# Substitutions in an antibody Fv against a Streptomyces IPT/TIG domain-containing protein

The Fv covered a glycine-rich strand and its neighbouring loops on an IPT/TIG domain-containing protein from Streptomyces. This surface offered exposed backbone, acidic side chains and some nonpolar patches. All structures and binding outcomes here came from computation, and none from experiment.

Target: MMTMSLQIDSIDPAQGKQGDQVTLTGTLLRAQALRWGEEEWEEGQWEGGGSKPGEAEIYFTVPEGEGTIQVVAVNGDEQSNAVEFTYV

Starting Fv: VH: QVQLVQSGAEVKKPGASVKVSCKGSGYTFTRYAIHWVRQAPGQRLEWIGEINTKNGETKYNQKFKGRVTLTVDISASTAYMELSSLRSEDTAVYYCARPLFSSWWLTAFAIWGQGTLVTVSS VL: DVVMTQSPLSLPVTPGEPASISCRSSQSLLYYDDLYLLNWYLQKPGQSPQLLIYGASFRRSGVPDRFSGSGSGTDFTLKISRVEAEDVGVYYCMQGLHTPLTFGQGTKVEIK

This is the structural model for those sequences.
């Protein structure tokens, strides 16, 4: 049975500034949205990918902001662990 | 906002060629392949081929051997399908489609163009 | 080429009742572990196809939970727990594992 809880295994880079490209890697094939802090992002604000069997990646460009932001992948009421991005 | 917009309908004679465009917007164009699929009147969907939009590499359904050419113009975020030596059975709606994920092994067409009717008649 | 066979080809339904569509492939669609490269699309009248289910059982964002996919190996099922009027159209399965990618014949769902 392939029941895979949404999980973010890594965020790279975990620190940066507006305009930087970030990659999330993990069990993300079922992800339908990305939550950046309190905002849920639309299609186009993040993209999906991956190069290995069963692997999924999420890509996004860091928006304008400051501080430390919680990042969560979601599928309806289901959500992943949170990871953090810190503005520097 | 993520969308694929295709060129308009075409009427062609047997033996001619047709080139259909597919412009992507609202996403990183070179991250995802563009696939082409057609549907003749009353028939099932039929996969034509795909193009890697970053490097231009193609895969084709052998059924179209030698008659189809897929290309991209990265600067215009536009993919093209050219089908030559047209026959009446090529009359169909031609779709471009983008996968949900950029993974080469997972092909689920999440974004479809509006379709381009190509009519081949003498 | 992998042959995709759907049944039934025509499915008249009464709104509020369940519907079930079968799709069989001529070869296994197992890619990796328990991941099967089988998709379901709905083509509503006059529209482009829209993705409902990928990976045999994963619902695309925005697809109502009355749609569910299941199956393994060569046998797959799409179920609609309570059909609504907007569910009419032609349903296609597609295999994404073997080149060329191939679709089923379609199942026309309509209100009777």
């Amino acid at each position: 049975m392939m029941t895979m809880s949404l999980q973010i295994d890594s965020i790279d880079p975990a620190q940066g500034k507006q305009g930087d490209q970030v990659t999330l890697t993990g069990t993300l094939l079922r992800a339908q949205a990305l939550r950046w802090g309190e905002e849920e992002w639309e299609e186009g604000q993040w993209e999906g990918g991956g190069s290995k069997p069963g692997e999924a990646e999420i890509y996004f460009t860091v928006p304008e902001g400051e501080g430390t932001i919680q990042v969560v992948a979601v599928n309806g009421d289901e959500q992943s662990n949170a990871v953090e991005f810190t503005y520097v | 906002q993520v969308q694929l917009v295709q060129s308009g309908a075409e009427v062609k004679k047997p033996g001619a060629s047709v080139k259909v465009s597919c412009k992507g917007s609202g996403y990183t164009f070179t991250r995802y392949a563009i696939h082409w699929v057609r549907q003749a009147p009353g028939q099932r969907l039929e996969w034509i081929g795909e193009i890697n939009t970053k490097n231009g590499e193609t895969k084709y359904n052998q059924k179209f051997k030698g008659r189809v050419t897929l290309t991209v113009d990265i600067s215009a975020s536009t993919a093209y399908m050219e089908l030559s030596s047209l026959r009446s059975e090529d009359t169909a709606v031609y779709y471009c489609a983008r996968p949900l994920f950029s993974s080469w092994w997972l092909t689920a067409f999440a974004i479809w163009g509006q379709g381009t009717l190509v009519t081949v008649s003498s | 080429d992998v042959v995709m066979t759907q049944s039934p080809l025509s499915l008249p339904v009464t709104p509020g009742e369940p519907a079930s569509i079968s799709c069989r492939s001529s070869q296994s669609l197992l890619y990796y572990d328990d991941l099967y490269l089988l998709n379901w699309y709905l083509q509503k009248p006059g529209q482009s196809p829209q993705l409902l289910i990928y990976g045999a059982s994963f619902r695309r964002s925005g697809v109502p939970d009355r749609f569910s996919g299941s199956g393994s190996g060569t046998d797959f099922t799409l179920k609609i727990s309570r059909v609504e009027a907007e569910d009419v159209g032609v349903y296609y399965c597609m295999q994404g594992l073997h080149t060329p990618l191939t679709f089923g014949q379609g199942t026309k769902v309509e209100i009777k």

Binder residues are marked HC (heavy chain) or LC (light chain), with sequential numbering along each chain. Initially, CDR-H1 met target E47, and CDR-H3 followed target G48 to P53 while also touching L29. The light chain reached target M2, L29, R30, Q32, E43 and P53.

## Design 1: HC S103->R

HC S103, in CDR-H3, hydrogen-bonded to the backbone of target G49 and G50. With arginine there, predicted binding was weaker than for the starting Fv. The complex could not be modelled reliably, but a short hydroxyl side chain probably suited this close approach to backbone better than a long, charged one.

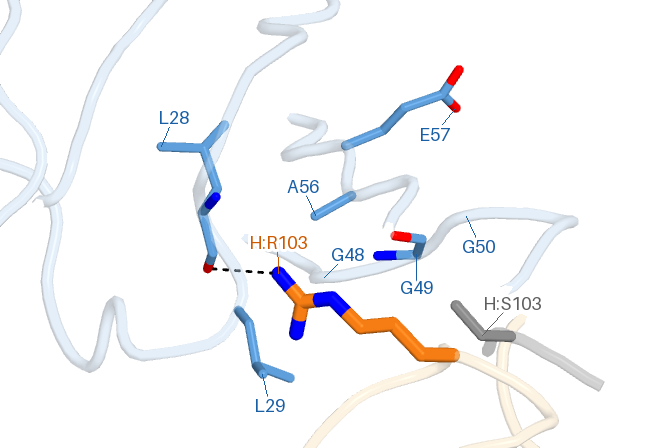
HC S103->R near target L29 and G48 to G50, with the old side chain gray, the new one orange and target residues blue. The close-ups each come from a single predicted structure, whose polar contacts are dashed; only those that persist from model to model count as bonds in the text.

## Design 2: LC Y31->W

Tryptophan replaced LC Y31, a CDR-L1 residue resting against target P53. This design was expected to be a weaker binder, and its placement on the target was uncertain. Aromatic rings often pair well with proline, but the larger indole may not have fitted here.

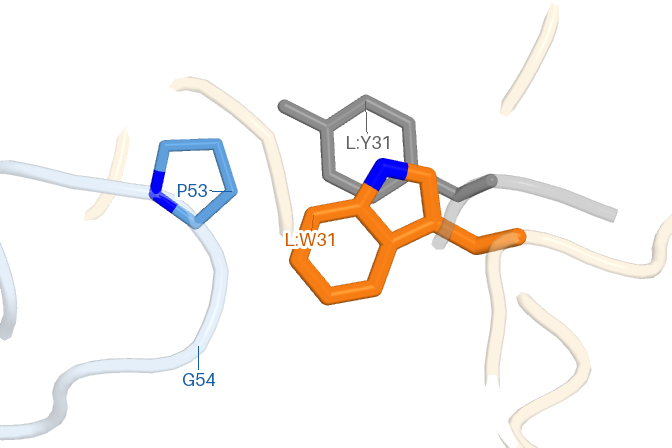
LC Y31->W beside target P53 and G54.

## Design 3: LC F58->E

In CDR-L2, LC F58 lay against target M2 and R30. Changing it to glutamate weakened predicted binding. No dependable structure emerged to show a salt bridge with target R30, and losing the ring's broad nonpolar face plausibly outweighed any charge attraction.

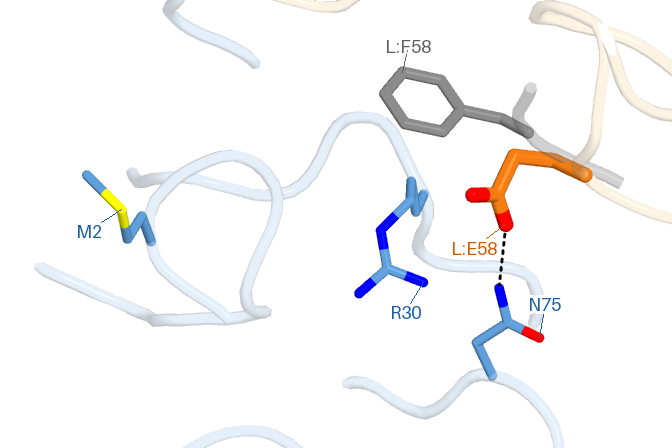
LC F58->E with target M2, R30 and N75.

## Design 4: HC W104->P

HC W104, in CDR-H3, only grazed target S51 before it was changed to proline. Predicted binding was stronger, and this design became the running best.

The proline made just a glancing contact with target G50, so direct contacts did not explain the gain. Its restricted backbone may have steadied the loop between HC S103 and HC W105, which both engaged the target.

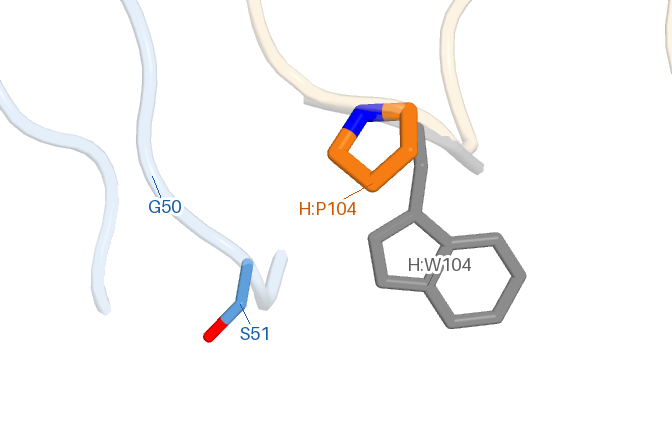
HC W104->P next to target G50 and S51.

## Design 5: LC R59->W

With HC P104 carried forward, tryptophan replaced LC R59, whose backbone in CDR-L2 hydrogen-bonded to target Q32. The result was expected to be a weaker binder than the running best. Tryptophan merely brushed target Q32 and the hydrogen bond was gone, suggesting that the bulky ring had shifted the local backbone.

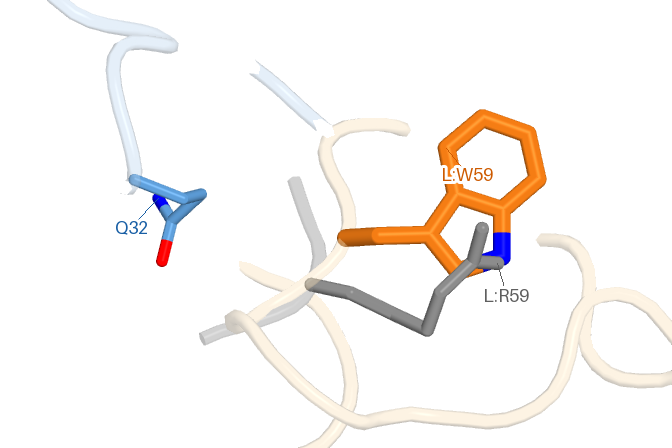
LC R59->W facing target Q32.

## Design 6: HC Y32->N

HC Y32, in CDR-H1, leaned on target E47 in the running best. Asparagine made predicted binding far weaker and left no trustworthy arrangement of the complex. A small amide probably could not replace the ring's broad contact with the glutamate side chain.

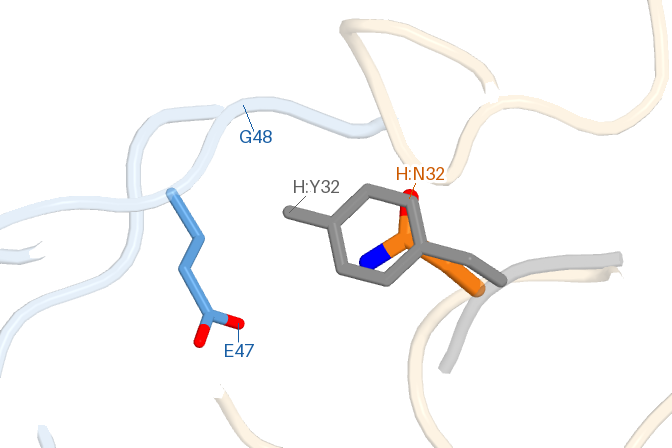
HC Y32->N near target E47 and G48.

## Design 7: HC S102->Q

Glutamine replaced HC S102, a CDR-H3 residue that hydrogen-bonded to the backbone of target G48 through both its main chain and its side chain. Predicted binding was much weaker, and the new contacts could not be established. The longer side chain may have pushed the backbones apart, disturbing even the main-chain bond that glutamine could otherwise have kept.

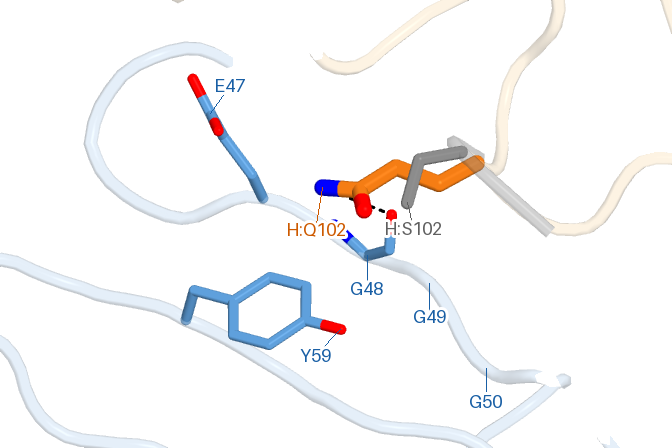
HC S102->Q with target E47 to G50 and Y59.

## Design 8: HC W105->E

HC W105, in CDR-H3, lay across target L29, S51, K52 and P53 and hydrogen-bonded to the backbone of G50 and S51. The glutamate design was expected to be a weaker binder.

Only a faint contact with target S51 remained, with no salt bridge to K52. Despite that lysine, the patch appeared to prefer a broad nonpolar side chain to a complementary charge.

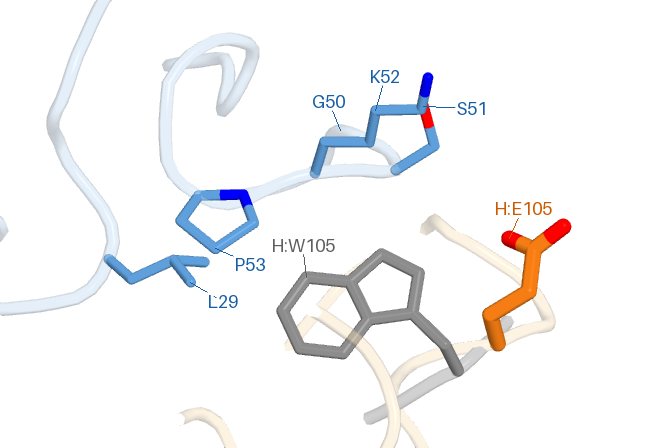
HC W105->E against target L29 and G50 to P53.

## Design 9: LC Y31->I

LC Y31, the CDR-L1 tyrosine against target P53, was changed to isoleucine. Predicted binding was essentially unchanged, and the running best kept tyrosine.

Isoleucine had no persistent target contact, while neighbouring LC Y32 gained one with target G54. Either that compensated or the original contact contributed little. Alongside the tryptophan result, this suggested that the position tolerated losing its ring better than enlarging it.

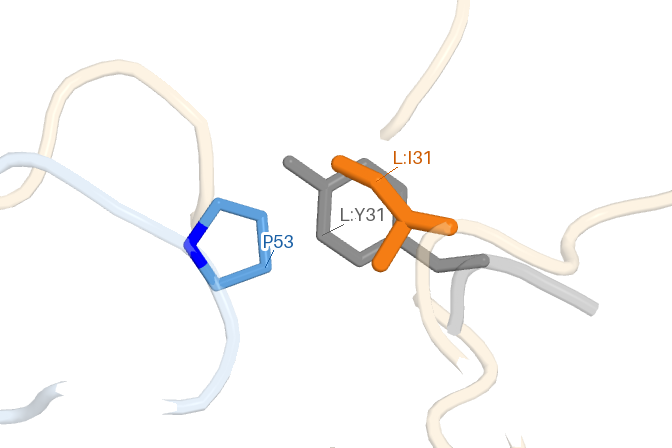
LC Y31->I beside target P53.

## Design 10: HC Y32->K

Lysine took the place of HC Y32, which sat against target E47. A far weaker binder was predicted, with no well-defined binding geometry. Although lysine could in principle pair with glutamate, a flexible positive side chain seemed no substitute for the flat ring.

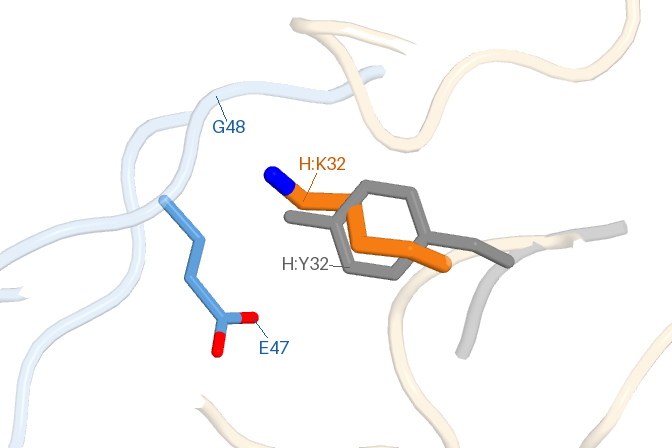
HC Y32->K near target E47 and G48.

## Design 11: HC R31->I

HC R31, in CDR-H1, formed a salt bridge with target E47 and touched Y59. With isoleucine, predicted binding was much weaker. The Fv could not be placed with confidence. Isoleucine lacks arginine's charge and reach, so loss of the salt bridge was a likely cause, perhaps along with the tyrosine contact.

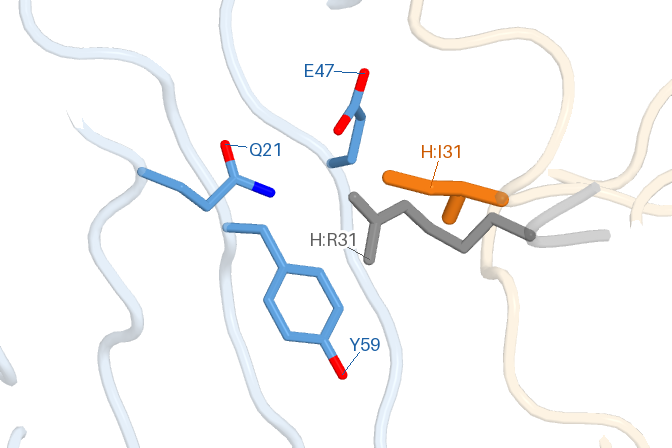
HC R31->I with target Q21, E47 and Y59.

## Design 12: HC L106->H

Histidine replaced HC L106, a CDR-H3 residue in marginal contact with target L29. The design was expected to be a far weaker binder and gave no reliable model of the complex. So slight a contact did not account for the loss. Leucine may have supported the loop's shape in a way that a polar ring could not.

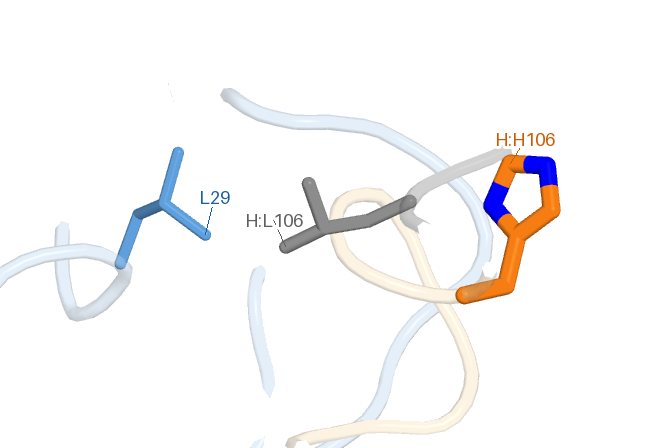
HC L106->H near target L29, with the variant overlaid on the earlier design's pose.

## Design 13: HC F101->W

HC F101, in CDR-H3, contacted target L29 and G48 and was changed to tryptophan. Predicted binding became far stronger, and the substitution joined HC P104 in the running best.

Tryptophan kept those contacts and also reached target L28, W46, G49 and I58, while HC L100 gained a contact with target E43. The larger ring probably filled a mostly nonpolar hollow beside the glycines that phenylalanine had only partly occupied.

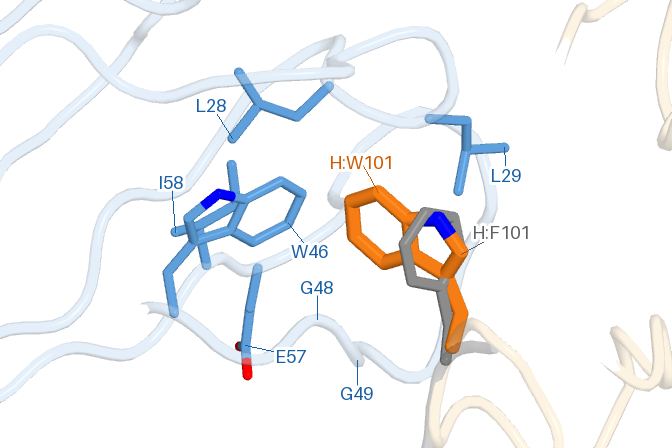
HC F101->W among target L28, L29, W46, G48, G49 and I58.

## Design 14: HC W105->F

Phenylalanine replaced HC W105, which still covered target L29 and S51 to P53 and hydrogen-bonded to the backbone of G50 and S51. Predicted binding stayed about the same, so tryptophan was retained.

Phenylalanine touched the same patch without the hydrogen bonds. Together with the glutamate result, this implied that the ring's packing mattered more than those bonds.

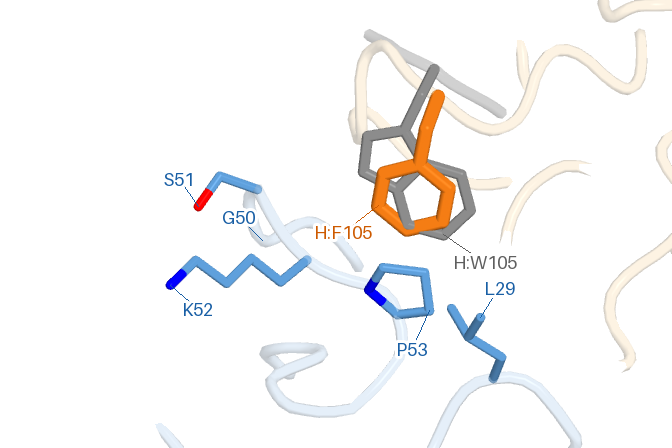
HC W105->F against target L29 and G50 to P53.

## Design 15: LC S61->H

LC S61, in CDR-L2, sat against target Q32. Histidine there gave weaker predicted binding than the running best. It preserved that contact, but HC L100 lost its contact with target E43. The added bulk may have nudged the Fv out of its previous fit.

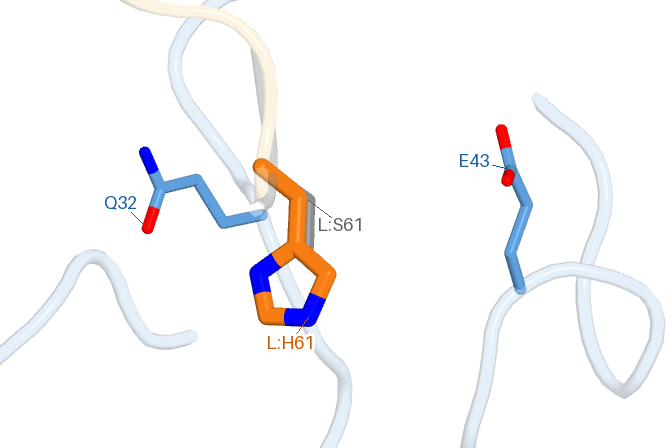
LC S61->H with target Q32 and E43.

## Design 16: HC Y32->L

HC Y32, still resting on target E47, was changed to leucine. This design was expected to be a much weaker binder, and its contacts remained unresolved. With polar, charged and aliphatic replacements all faring poorly, the position appeared to depend on tyrosine's flat shape, its hydroxyl or both.

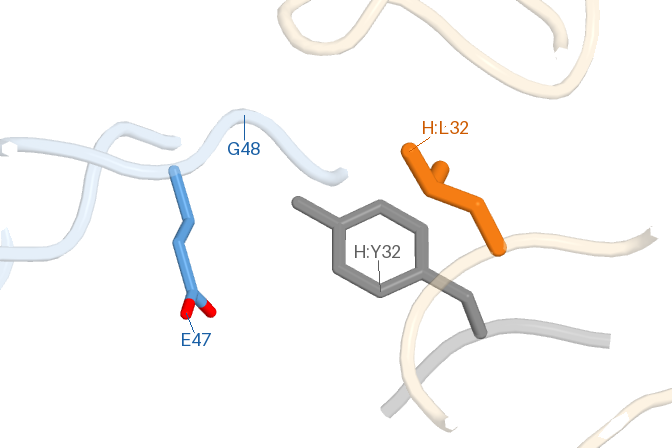
HC Y32->L near target E47 and G48.

## The resulting Fv: HC W104->P + HC F101->W

Design 13 was the overall best, with far stronger predicted binding than the starting Fv and a confidently modelled interface.

Final Fv: VH: QVQLVQSGAEVKKPGASVKVSCKGSGYTFTRYAIHWVRQAPGQRLEWIGEINTKNGETKYNQKFKGRVTLTVDISASTAYMELSSLRSEDTAVYYCARPLWSSPWLTAFAIWGQGTLVTVSS VL: DVVMTQSPLSLPVTPGEPASISCRSSQSLLYYDDLYLLNWYLQKPGQSPQLLIYGASFRRSGVPDRFSGSGSGTDFTLKISRVEAEDVGVYYCMQGLHTPLTFGQGTKVEIK

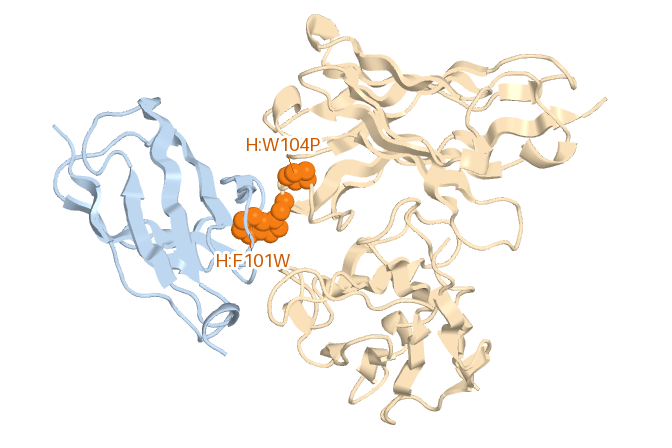
The whole final complex, with the target pale blue, the binder pale orange and the side chains of HC W101 and HC P104 as orange spheres.

## What the predictions favored against this target

The predictions favored a CDR-H3 that combined large rings with small polar residues. Tryptophan at HC 101 reached the nonpolar patch around target L28, W46 and I58, and serines at HC 102 and 103 bonded to the glycine-rich backbone. Either tryptophan or phenylalanine served at HC 105. Proline at HC 104 and leucine at HC 106 were preferred despite little contact, possibly for loop shape.

Around target E47, the favored arrangement was a salt bridge from HC R31 beside the ring of HC Y32. Hydrogen bonds from HC T28 to target E47 and a salt bridge from LC R60 to target E43 also persisted, though neither position was varied. CDR-L2 did best with aromatic LC F58 against target R30, and with LC R59 and small LC S61 beside target Q32.

The predictions disfavored enlarging the contacting serines, replacing HC R31 or HC Y32, and putting tryptophan at LC 31 or LC 59. They also argued against trading an interface ring for a charged side chain, even when the target carried an opposite charge nearby.